The binder in this walk-through covers a patch of thymidylate synthase from Actinomycetes where several helical stretches meet exposed loops, a surface that mixes acidic side chains, open backbone groups and small nonpolar areas. All structures and binding outcomes here are computational, predicted in silico rather than measured.

Target sequence: MSLHISAQLLSDAWVQVLAAVNAEPRGTATHALVSISAPQEGAHMGVSHVVDSVLRDEDKHGVITVANTIFPSALYNDPGFDWSAELSDEEAALLDTAARELYVAYLDSLPTLQRVYANQSGTYFARMISWPGKTATGTNQLATRIEALRGERRQRRKTSNFSDIALAGEVDGAGGGLEEYAVSDNRTRGFPCLVHIDISVREGALAILGVYRHWHLITRGYGNLIGLARLQAFLCQQTGFAPGELAVVAGHANAERSDYSGKSGVAKILTDAAASLHGRETAASA

Starting binder, a 63-residue miniprotein: MTLQEARRKYRQLFVAWKESDDKEARRREIRAFTATLSPDDRDAIYKYAQRLGAPLELYGDDR

In silico complex, binder last:
């Protein structure tokens, strides 16, 4: 069953998509689209706490650990710039330096991170900044896209698309992707299911689309949305474009009933998350 | 202080908190700093703190 979920805020979108998928007879949906119009307003911390507690109780990686596989915010020596319509040469140089330091720090820590994730193909962020190619160090797709976006802004031209950041290549699916399925019975191993991140700019707003083959809504989905929002913020800062929509499309979305105590177990998570959201709204109204 | 300067200072204090043996002293420093901000700037800094992955104790209300 196809699902289309649109929400303004990240945590609302997550609750809605999980509820919609868990309403399906088998707790799964084919062709799910989720869009978030204000992703940079952040996640609801009460909902984040509910998800993190569930993940901890099931010996899964926490929300922030999952988000770090897409964008490791704590390693980024953020210069603090907001996004703006024009970057001076000095501002661009400071942003370049901060990005290079991030890439170096991440790659220096990568052997340890690969052991933590039990993933020989690396994390999604590693694939963004060290994509396999002609050189031993690979291609930094993220740096290439940032420079292209800055070039477009300097020339005052708008495009609807830039080149994709490829995550799924031969490592993820074609020749050797089965090591990611090797088989950890350990449920903390997500499948390497994010295969592509599309970056579009329309009228000065930078939109992100995450493309998933399989989207595990509880184990990975919440942290994935936070990670993608972090990546969008980084791209916006590095390029000066304002943040646009964040969306995810999944070929297969899963409420993960087998891991989280069936339909009723997932419904309990939804009840707790919804109560947290309503508490926020009630407190703001008071 | 500009929002950019506030973000840079917040991040510096967050890093100092992460690296410190005295987490409570660093938390008090962070809260003292955010208390100097206008309400609008404080809200922006809290969204930024969330983006950094800071735990709630560094930017939530007193418990």
């Amino acid at each position: 069953m196809s699902l289309h979920i649109s929400a303004q805020l990240l945590s609302d979108a997550w609750v809605q998509v999980l509820a919609a998928v868990n309403a399906e007879p088998r707790g799964t949906a084919t062709h799910a689209l989720v869009s978030i119009s204000a992703p940079q307003e952040g996640a609801h911390m009460g909902v984040s706490h509910v998800v993190d507690s569930v993940l901890r109780d099931e010996d899964k990686h926490g929300v922030i650990t999952v988000a770090n596989t897409i964008f490791p915010s704590a390693l980024y020596n953020d210069p603090g710039f907001d996004w703006s319509a024009e970057l001076s040469d000095e501002e661009a140089a400071l942003l370049d330096t901060a990005a290079r330091e991030l890439y170096v720090a991440y790659l220096d820590s990568l052997p340890t991170l690969q052991r933590v994730y039990a993933n020989q193909s690396g994390t999604y962020f590693a694939r963004m900044i060290s994509w396999p190619g002609k050189t031993a160090t690979g291609t930094n797709q993220l740096a290439t896209r940032i420079e292209a976006l800055r070039g477009e802004r300097r020339q005052r031209r708008k495009t609807s698309n830039f080149s994709d950041i490829a995550l799924a290549g031969e490592v993820d699916g074609a020749g050797g992707g089965l090591e990611e399925y090797a088989v950890s019975d350990n449920r903390t191993r997500g499948f390497p299911c994010l295969v592509h991140i599309d970056i579009s700019v329309r009228e000065g707003a930078l939109a992100i689309l995450g493309v998933y083959r399989h989207w595990h809504l509880i184990t990975r989905g919440y942290g994935n949305l936070i990670g993608l929002a972090r990546l969008q913020a980084f791209l916006c800062q590095q390029t000066g474009f304002a943040p646009g929509e964040l969306a995810v499309v999944a070929g297969h979305a899963n409420a993960e009933r087998s891991d989280y105590s069936g339909k009723s177990g997932v419904a309990k998570i939804l009840t707790d998350a919804a109560a947290s959201l309503h508490g926020r709204e009630t407190a703001a109204s008071a | 202080m500009t929002l950019q300067e506030a973000r840079r200072k917040y991040r510096q204090l967050f890093v100092a908190w992460k690296e410190s043996d005295d987490k409570e002293a660093r938390r008090r420093e962070i809260r003292a700093f955010t208390a100097t901000l206008s309400p609008d700037d404080r809200d922006a800094i809290y969204k930024y703190a969330q983006r950094l992955g800071a735990p709630l104790e560094l930017y939530g209300d007193d418990r």

At the outset, the binder's first helix lies along target residues Ala74 to Asp82. Its third helix and the loop after it reach across to target Glu41 through Met45, and the third helix also meets Ser73, Asp78, Arg230 and Ala233. Each round mutates the best design so far and is compared with it. Mutated positions always belong to the binder.

Round 1 introduces Leu3→Ile/Arg51→Gln/Tyr59→Arg. Leu3 grazes target Asp82, and Tyr59 rests against target Met45. Arg51 leans on target Ala233 while its backbone hydrogen-bonds to Ser73 and Arg230. The calculation strongly disfavors the variant and finds no reliable placement for it. Putting a charge beside Met45 or shortening residue 51 could be responsible, but the effects cannot be separated.

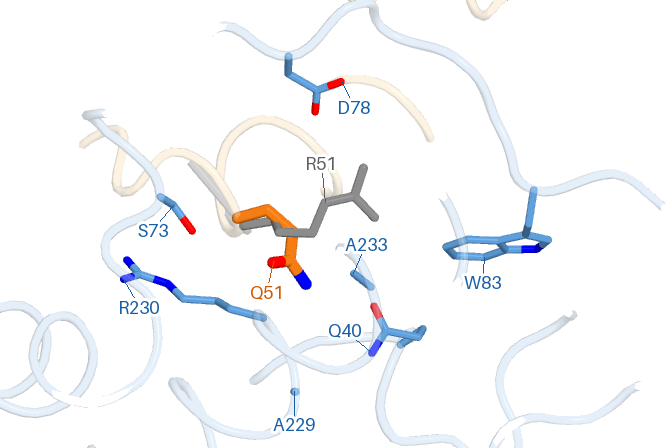
Arg51→Gln overlaid on the earlier pose near target Ser73, Arg230 and Ala233, with the old side chain gray, the new one orange and target residues blue. Dashes in these pictures mark polar contacts in a single prediction; the description keeps to bonds found in a majority of the models.

Round 2 tries Arg7→Leu/Tyr48→Phe/Arg51→Asp. Besides Arg51, this replaces an arginine that forms a salt bridge with target Asp82 and a tyrosine that hydrogen-bonds to target Asp78. Binding is predicted to be much weaker, and the pose becomes uncertain. Neither leucine nor phenylalanine can offer a polar side-chain group to an aspartate, which may account for part of the loss.

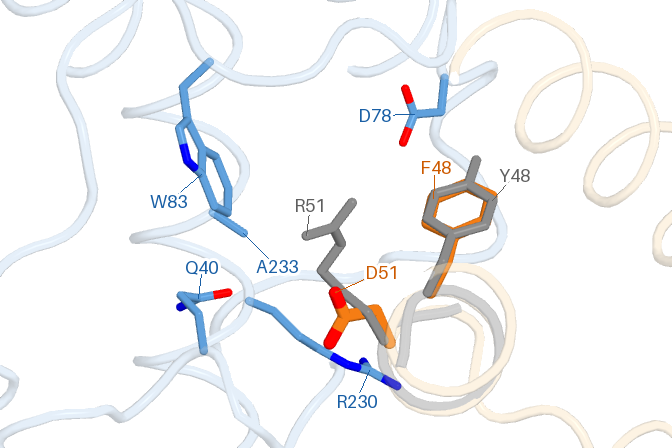
Arg51→Asp and Tyr48→Phe overlaid on the earlier pose, with target Gln40, Asp78, Arg230 and Ala233.

In round 3 the mutations are Lys47→Leu/Leu56→Tyr/Tyr59→Phe. Lys47 has a salt bridge to target Glu41, Leu56 makes no lasting contact, and Tyr59 lies on target Met45. This design comes out ahead in the prediction, and all three mutations are carried forward. Leu47 only brushes target Gln40, Glu41 and Gly42, while Phe59 keeps the Met45 contact. Tyr56 now settles against target Met45 and His49 and hydrogen-bonds to Arg280. That added contact plausibly outweighs the lost salt bridge, though no mutation is isolated here.

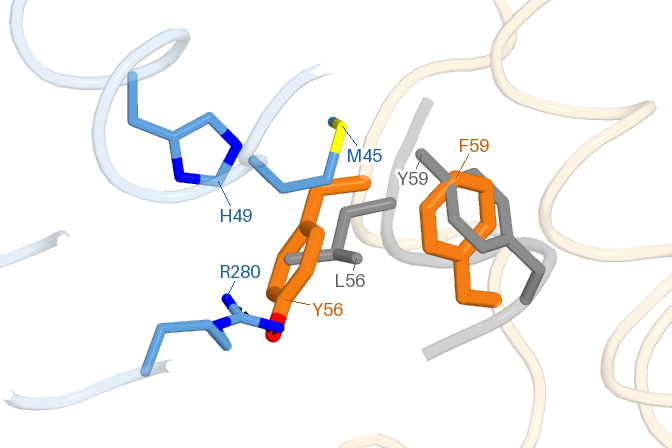
Leu56→Tyr and Tyr59→Phe with target Met45, His49 and Arg280.

Round 4 makes Arg7→Thr/Tyr48→Leu/Gln50→Ser. Arg7 engages target Gly80 and Asp82, Tyr48 bonds to Asp78, and Gln50 touches Met45 while hydrogen-bonding to the backbone of Ala43. Together the mutations are expected to reduce affinity sharply, and no dependable complex emerges. All three replacements are shorter, so they may simply fail to reach their partners.

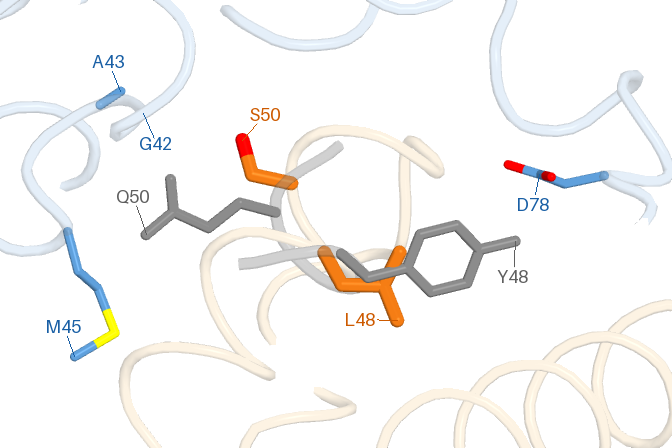
Gln50→Ser and Tyr48→Leu with target Gly42, Ala43, Met45 and Asp78.

Round 5 tests Leu52→Arg alone, at a position in light contact with target Ser73, Ala74 and Arg230. It falls far behind in the prediction, without a trustworthy pose. A long, positive side chain may be hard to fit so near target Arg230. A residue with little contact is not necessarily free to change.

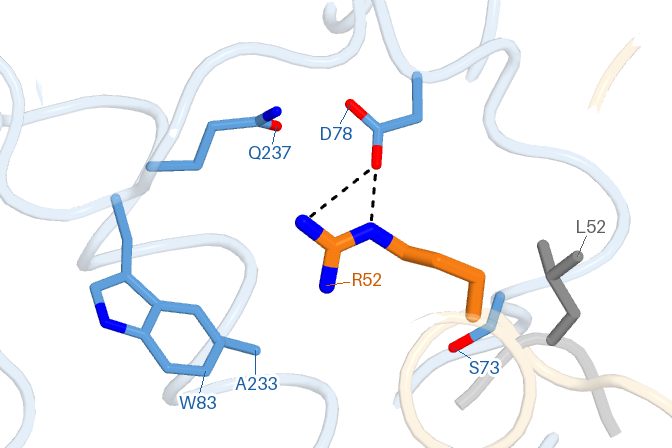
Leu52→Arg with target Ser73, Asp78, Trp83, Ala233 and Gln237.

Leu47→Tyr, in round 6, replaces the leucine that skims target Gln40, Glu41 and Gly42. The variant is heavily disfavored by the calculation, which cannot settle on how it docks. A rigid ring may fit here less well than a flexible or aliphatic chain, although such faint contacts say little about the cause.

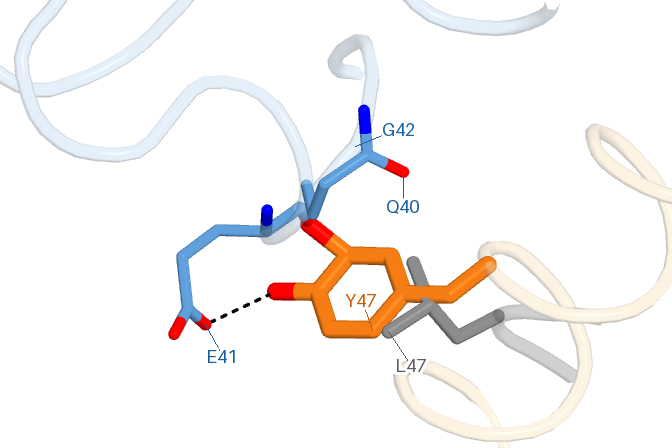
Leu47→Tyr beside target Gln40, Glu41 and Gly42.

Round 7 combines Gln4→His/Arg11→Tyr/Gln50→Phe. Gln4 lies against target Gly80 and Phe81 and bonds to the backbone of Pro79. Arg11 hydrogen-bonds to target Asn77 and the backbones of Ala74 and Tyr76, and Gln50 to the backbone of Ala43. The result is predicted to bind far more weakly, with its position left in doubt. Rings probably cannot reproduce the bonds that slender polar chains make to the target's main chain.

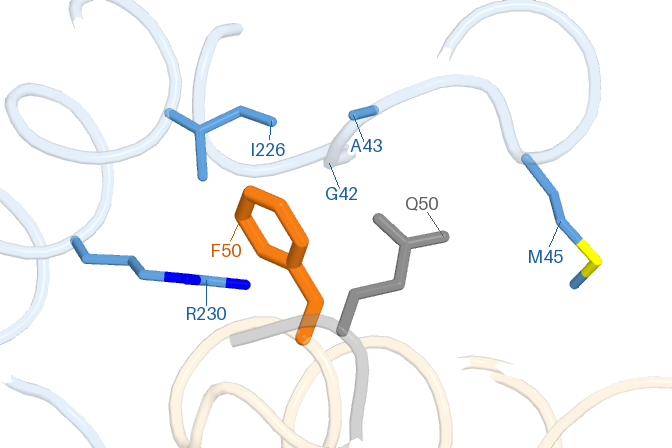
Gln50→Phe with target Gly42, Ala43, Met45, Ile226 and Arg230.

Round 8 brings Arg51→Gln/Leu52→His/Tyr56→Phe. Arg51 and Leu52 sit by target Ser73 and Arg230, while Tyr56 contacts target Met45, His49 and Arg280. A large drop in affinity is expected, and the model yields no convincing pose. Phe56 lacks the hydroxyl for a side-chain hydrogen bond, but Gln51 also appeared in round 1, and any of the three could contribute.

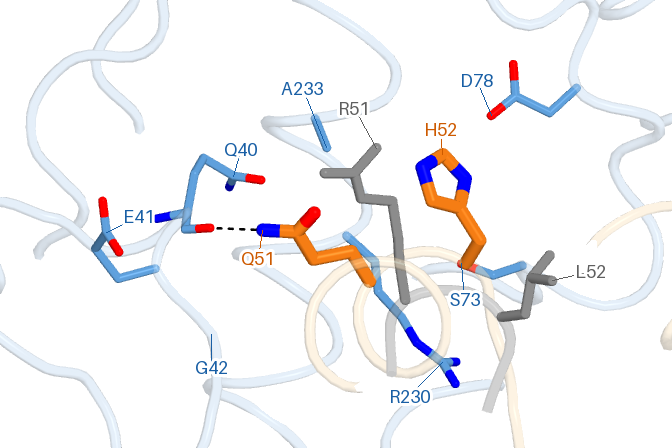
Arg51→Gln and Leu52→His with target Gln40, Ser73, Arg230 and Ala233.

For round 9, the set is Leu3→Phe/Arg11→Lys/Gly53→Leu. Leu3 is at the fringe by target Asp82, Arg11 bonds to target Ala74, Tyr76 and Asn77, and Gly53 lightly meets Ile64 and Arg230. The prediction puts this variant far behind and cannot place it reliably. Lysine keeps the charge but lacks arginine's broad, hydrogen-bonding guanidinium group. Replacing a glycine just past the helix could also strain the turn.

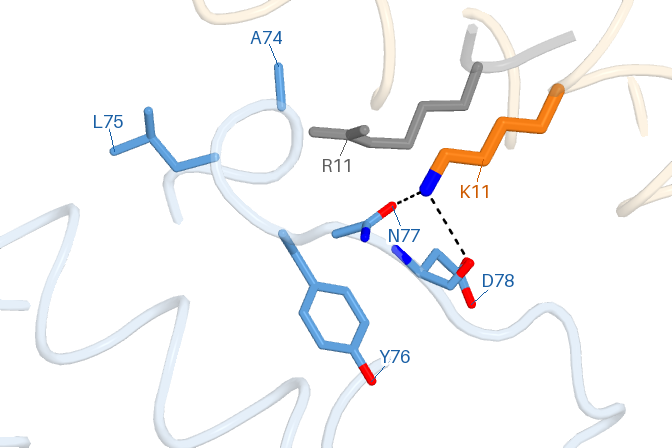
Arg11→Lys with target Ala74, Leu75, Tyr76, Asn77 and Asp78.

Round 10 makes the single mutation Leu58→Asp, at a loop position with no persistent target contact. It is expected to enhance affinity greatly and joins the best design so far. Asp58 stays clear of the target too, but contacts appear elsewhere: binder Arg51 hydrogen-bonds to target Gln40, Leu52 rests on target Ser73, and Tyr56 bonds to the backbone of target Ser48. The effect seems indirect. Perhaps a water-friendly residue lets the loop settle differently, though the contacts do not establish why.

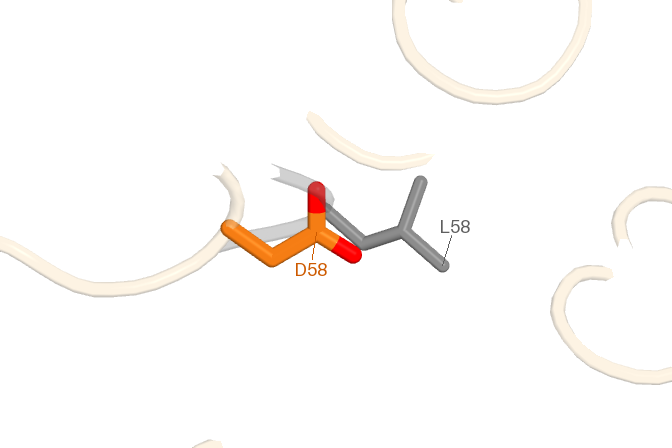
Leu58→Asp, with no target residue near enough to be drawn.

Tyr48→Trp follows in round 11, replacing the ring that lies on target Asp78 and hydrogen-bonds to it. The calculation disfavors it by a wide margin, and the docking is uncertain. Tryptophan can donate a hydrogen bond, but from a different place on a larger ring. Since phenylalanine and leucine also featured in losing variants, tyrosine's particular shape and hydroxyl probably matter.

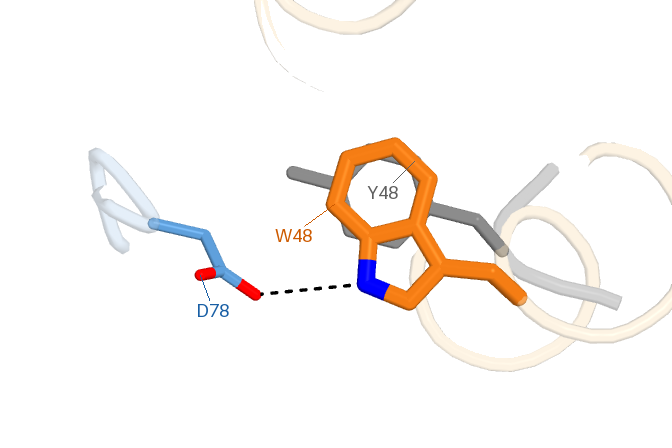
Tyr48→Trp next to target Asp78.

Round 12 applies Gln4→Gly/Arg11→Asn/Asp62→Leu. Gln4 and Arg11 both hold the target's Ala74 to Phe81 stretch, whereas Asp62 has no regular partner. Much weaker binding is predicted, with no well-defined complex. Glycine removes a side chain and tends to destabilize helices, and asparagine is probably too short to stand in for arginine. The share of each remains unknown.

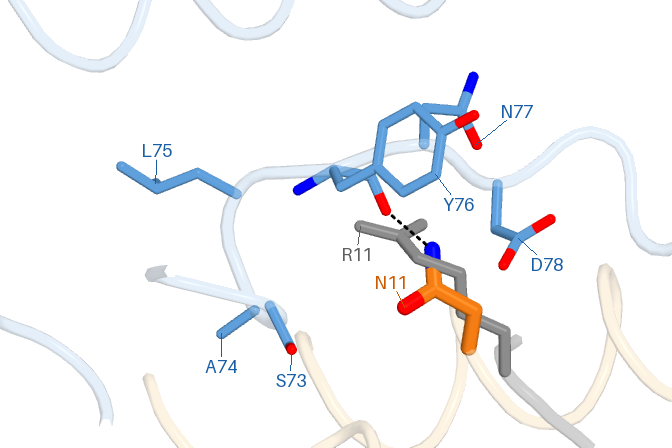
Arg11→Asn with target Ala74, Tyr76, Asn77 and Asp78.

Round 13 examines Arg7→Gln by itself. The arginine lies on target Gly80, bonds to its backbone and pairs with Asp82. Glutamine comes out far behind in the prediction, leaving the pose unresolved. It can hydrogen-bond but cannot form a salt bridge. Like leucine and threonine earlier, it is shorter and uncharged, suggesting that reach and positive charge are valuable here.

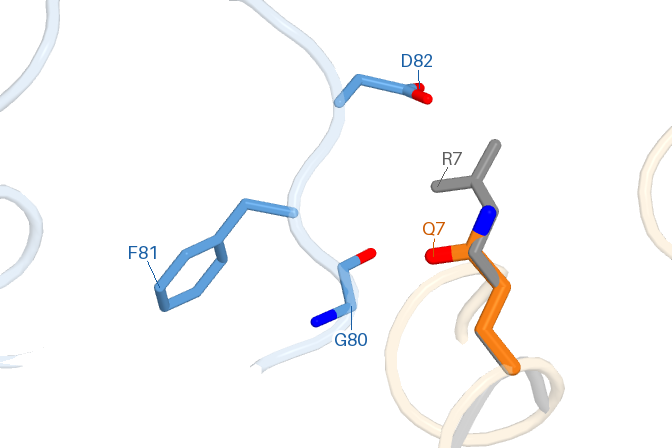
Arg7→Gln overlaid on the earlier pose, with target Gly80, Phe81 and Asp82.

In round 14, Arg51→Lys alters the residue that bonds to target Gln40, touches Ala233 and uses its backbone to bond to Arg230. This is expected to reduce affinity substantially, and no credible pose is found. Charge alone is apparently not enough. Lysine, like glutamine and aspartate, lacks the flat guanidinium group that may suit this spot.

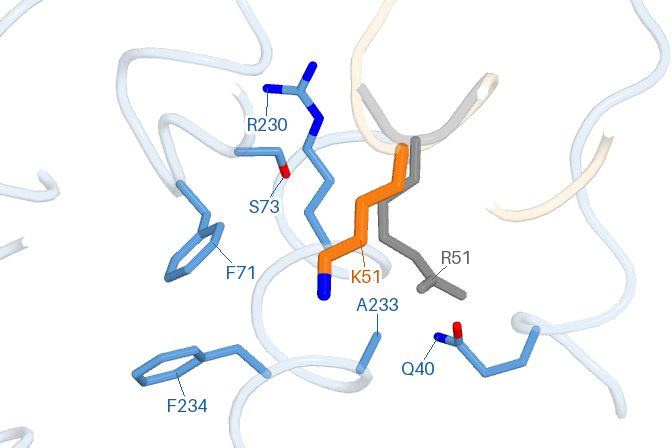
Arg51→Lys overlaid on the earlier pose, with target Gln40, Ser73, Arg230 and Ala233.

Round 15 turns to Leu47→His, where leucine still makes only glancing contact with target Gln40, Glu41 and Gly42. The variant is strongly disfavored by the calculation and cannot be positioned with any assurance. Histidine and tyrosine both bring a ring, and both favor helices less than leucine or lysine does, so either fit or helix stability could be involved.

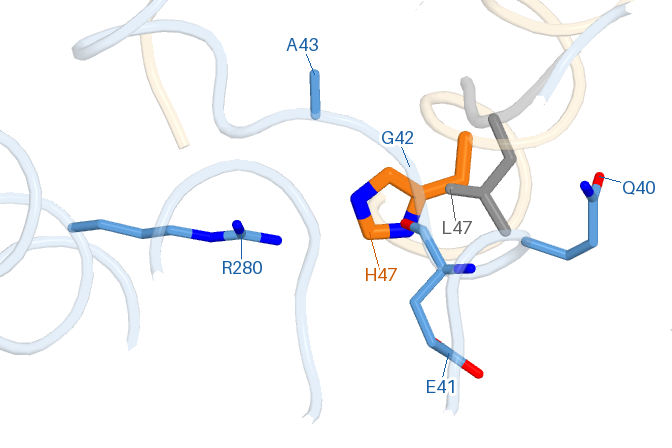
Leu47→His with target Gln40, Glu41, Gly42 and Ala43.

Round 16 tests Tyr56→Met. The tyrosine now nestles against target Met45, Ser48, His49 and Asp52, hydrogen-bonding to Asp52 and the Ser48 backbone. With methionine, the design is predicted to bind much more weakly. Met56 keeps only the Met45 contact. Binder Phe14 gains contact with target Ala74, but binder Arg8 loses its bond to the backbone of target Asp78, and binder Arg63 its main-chain bond with Met45. The site seems to reward a ring tipped with a hydroxyl, which leucine and phenylalanine also fail to supply.

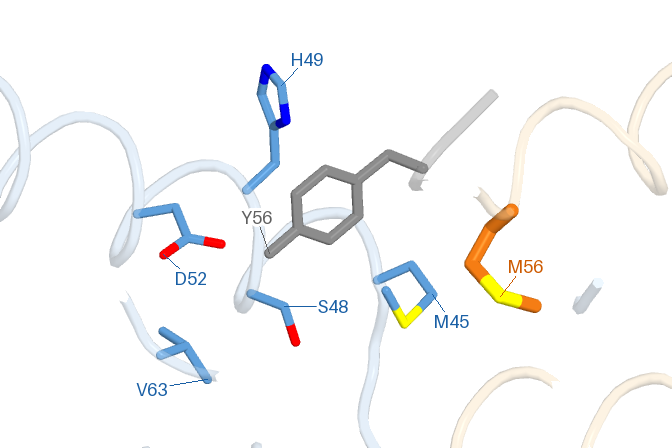
Tyr56→Met with target Met45, Ser48, His49, Asp52 and Val63.

The best design overall is the one from round 10, carrying Lys47→Leu/Leu56→Tyr/Leu58→Asp/Tyr59→Phe. It is predicted to bind far more tightly than the starting design, through a confidently modelled interface.

Final binder: MTLQEARRKYRQLFVAWKESDDKEARRREIRAFTATLSPDDRDAIYLYAQRLGAPYEDFGDDR

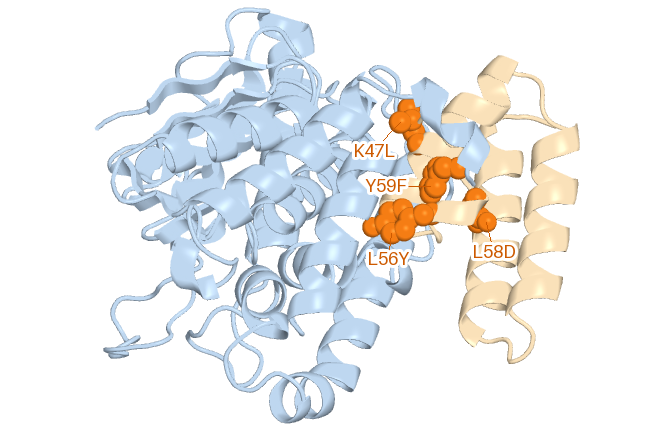
The whole final complex, with the target pale blue, the binder pale orange and side chains that differ from the start as orange spheres.

Along the target's Ala74 to Asp82 stretch, the predictions favor long polar side chains on the binder: Arg7 for Gly80 and Asp82, and Arg11 for Asn77 and the neighboring backbone, supported by Gln4 and Arg8. In the third helix they favor Tyr48 against target Asp78, Gln50 at the Ala43 backbone, and Arg51 between Gln40 and Ala233. In the loop they favor Tyr56 against target Met45 through Asp52, Phe59 on Met45, and aspartate over leucine at position 58, away from the target. The evidence is firmest for positions 7, 48, 51, 56 and 58, which were changed singly. Positions 4, 11, 50 and 59 changed only in combinations, and Arg8 not at all.

The calculations argue against rings at binder position 47, arginine at 52, and stripping the hydrogen-bonding groups from the main contacts. Even conservative-looking swaps, such as lysine for Arg51 or tryptophan for Tyr48, are predicted to be costly on this surface.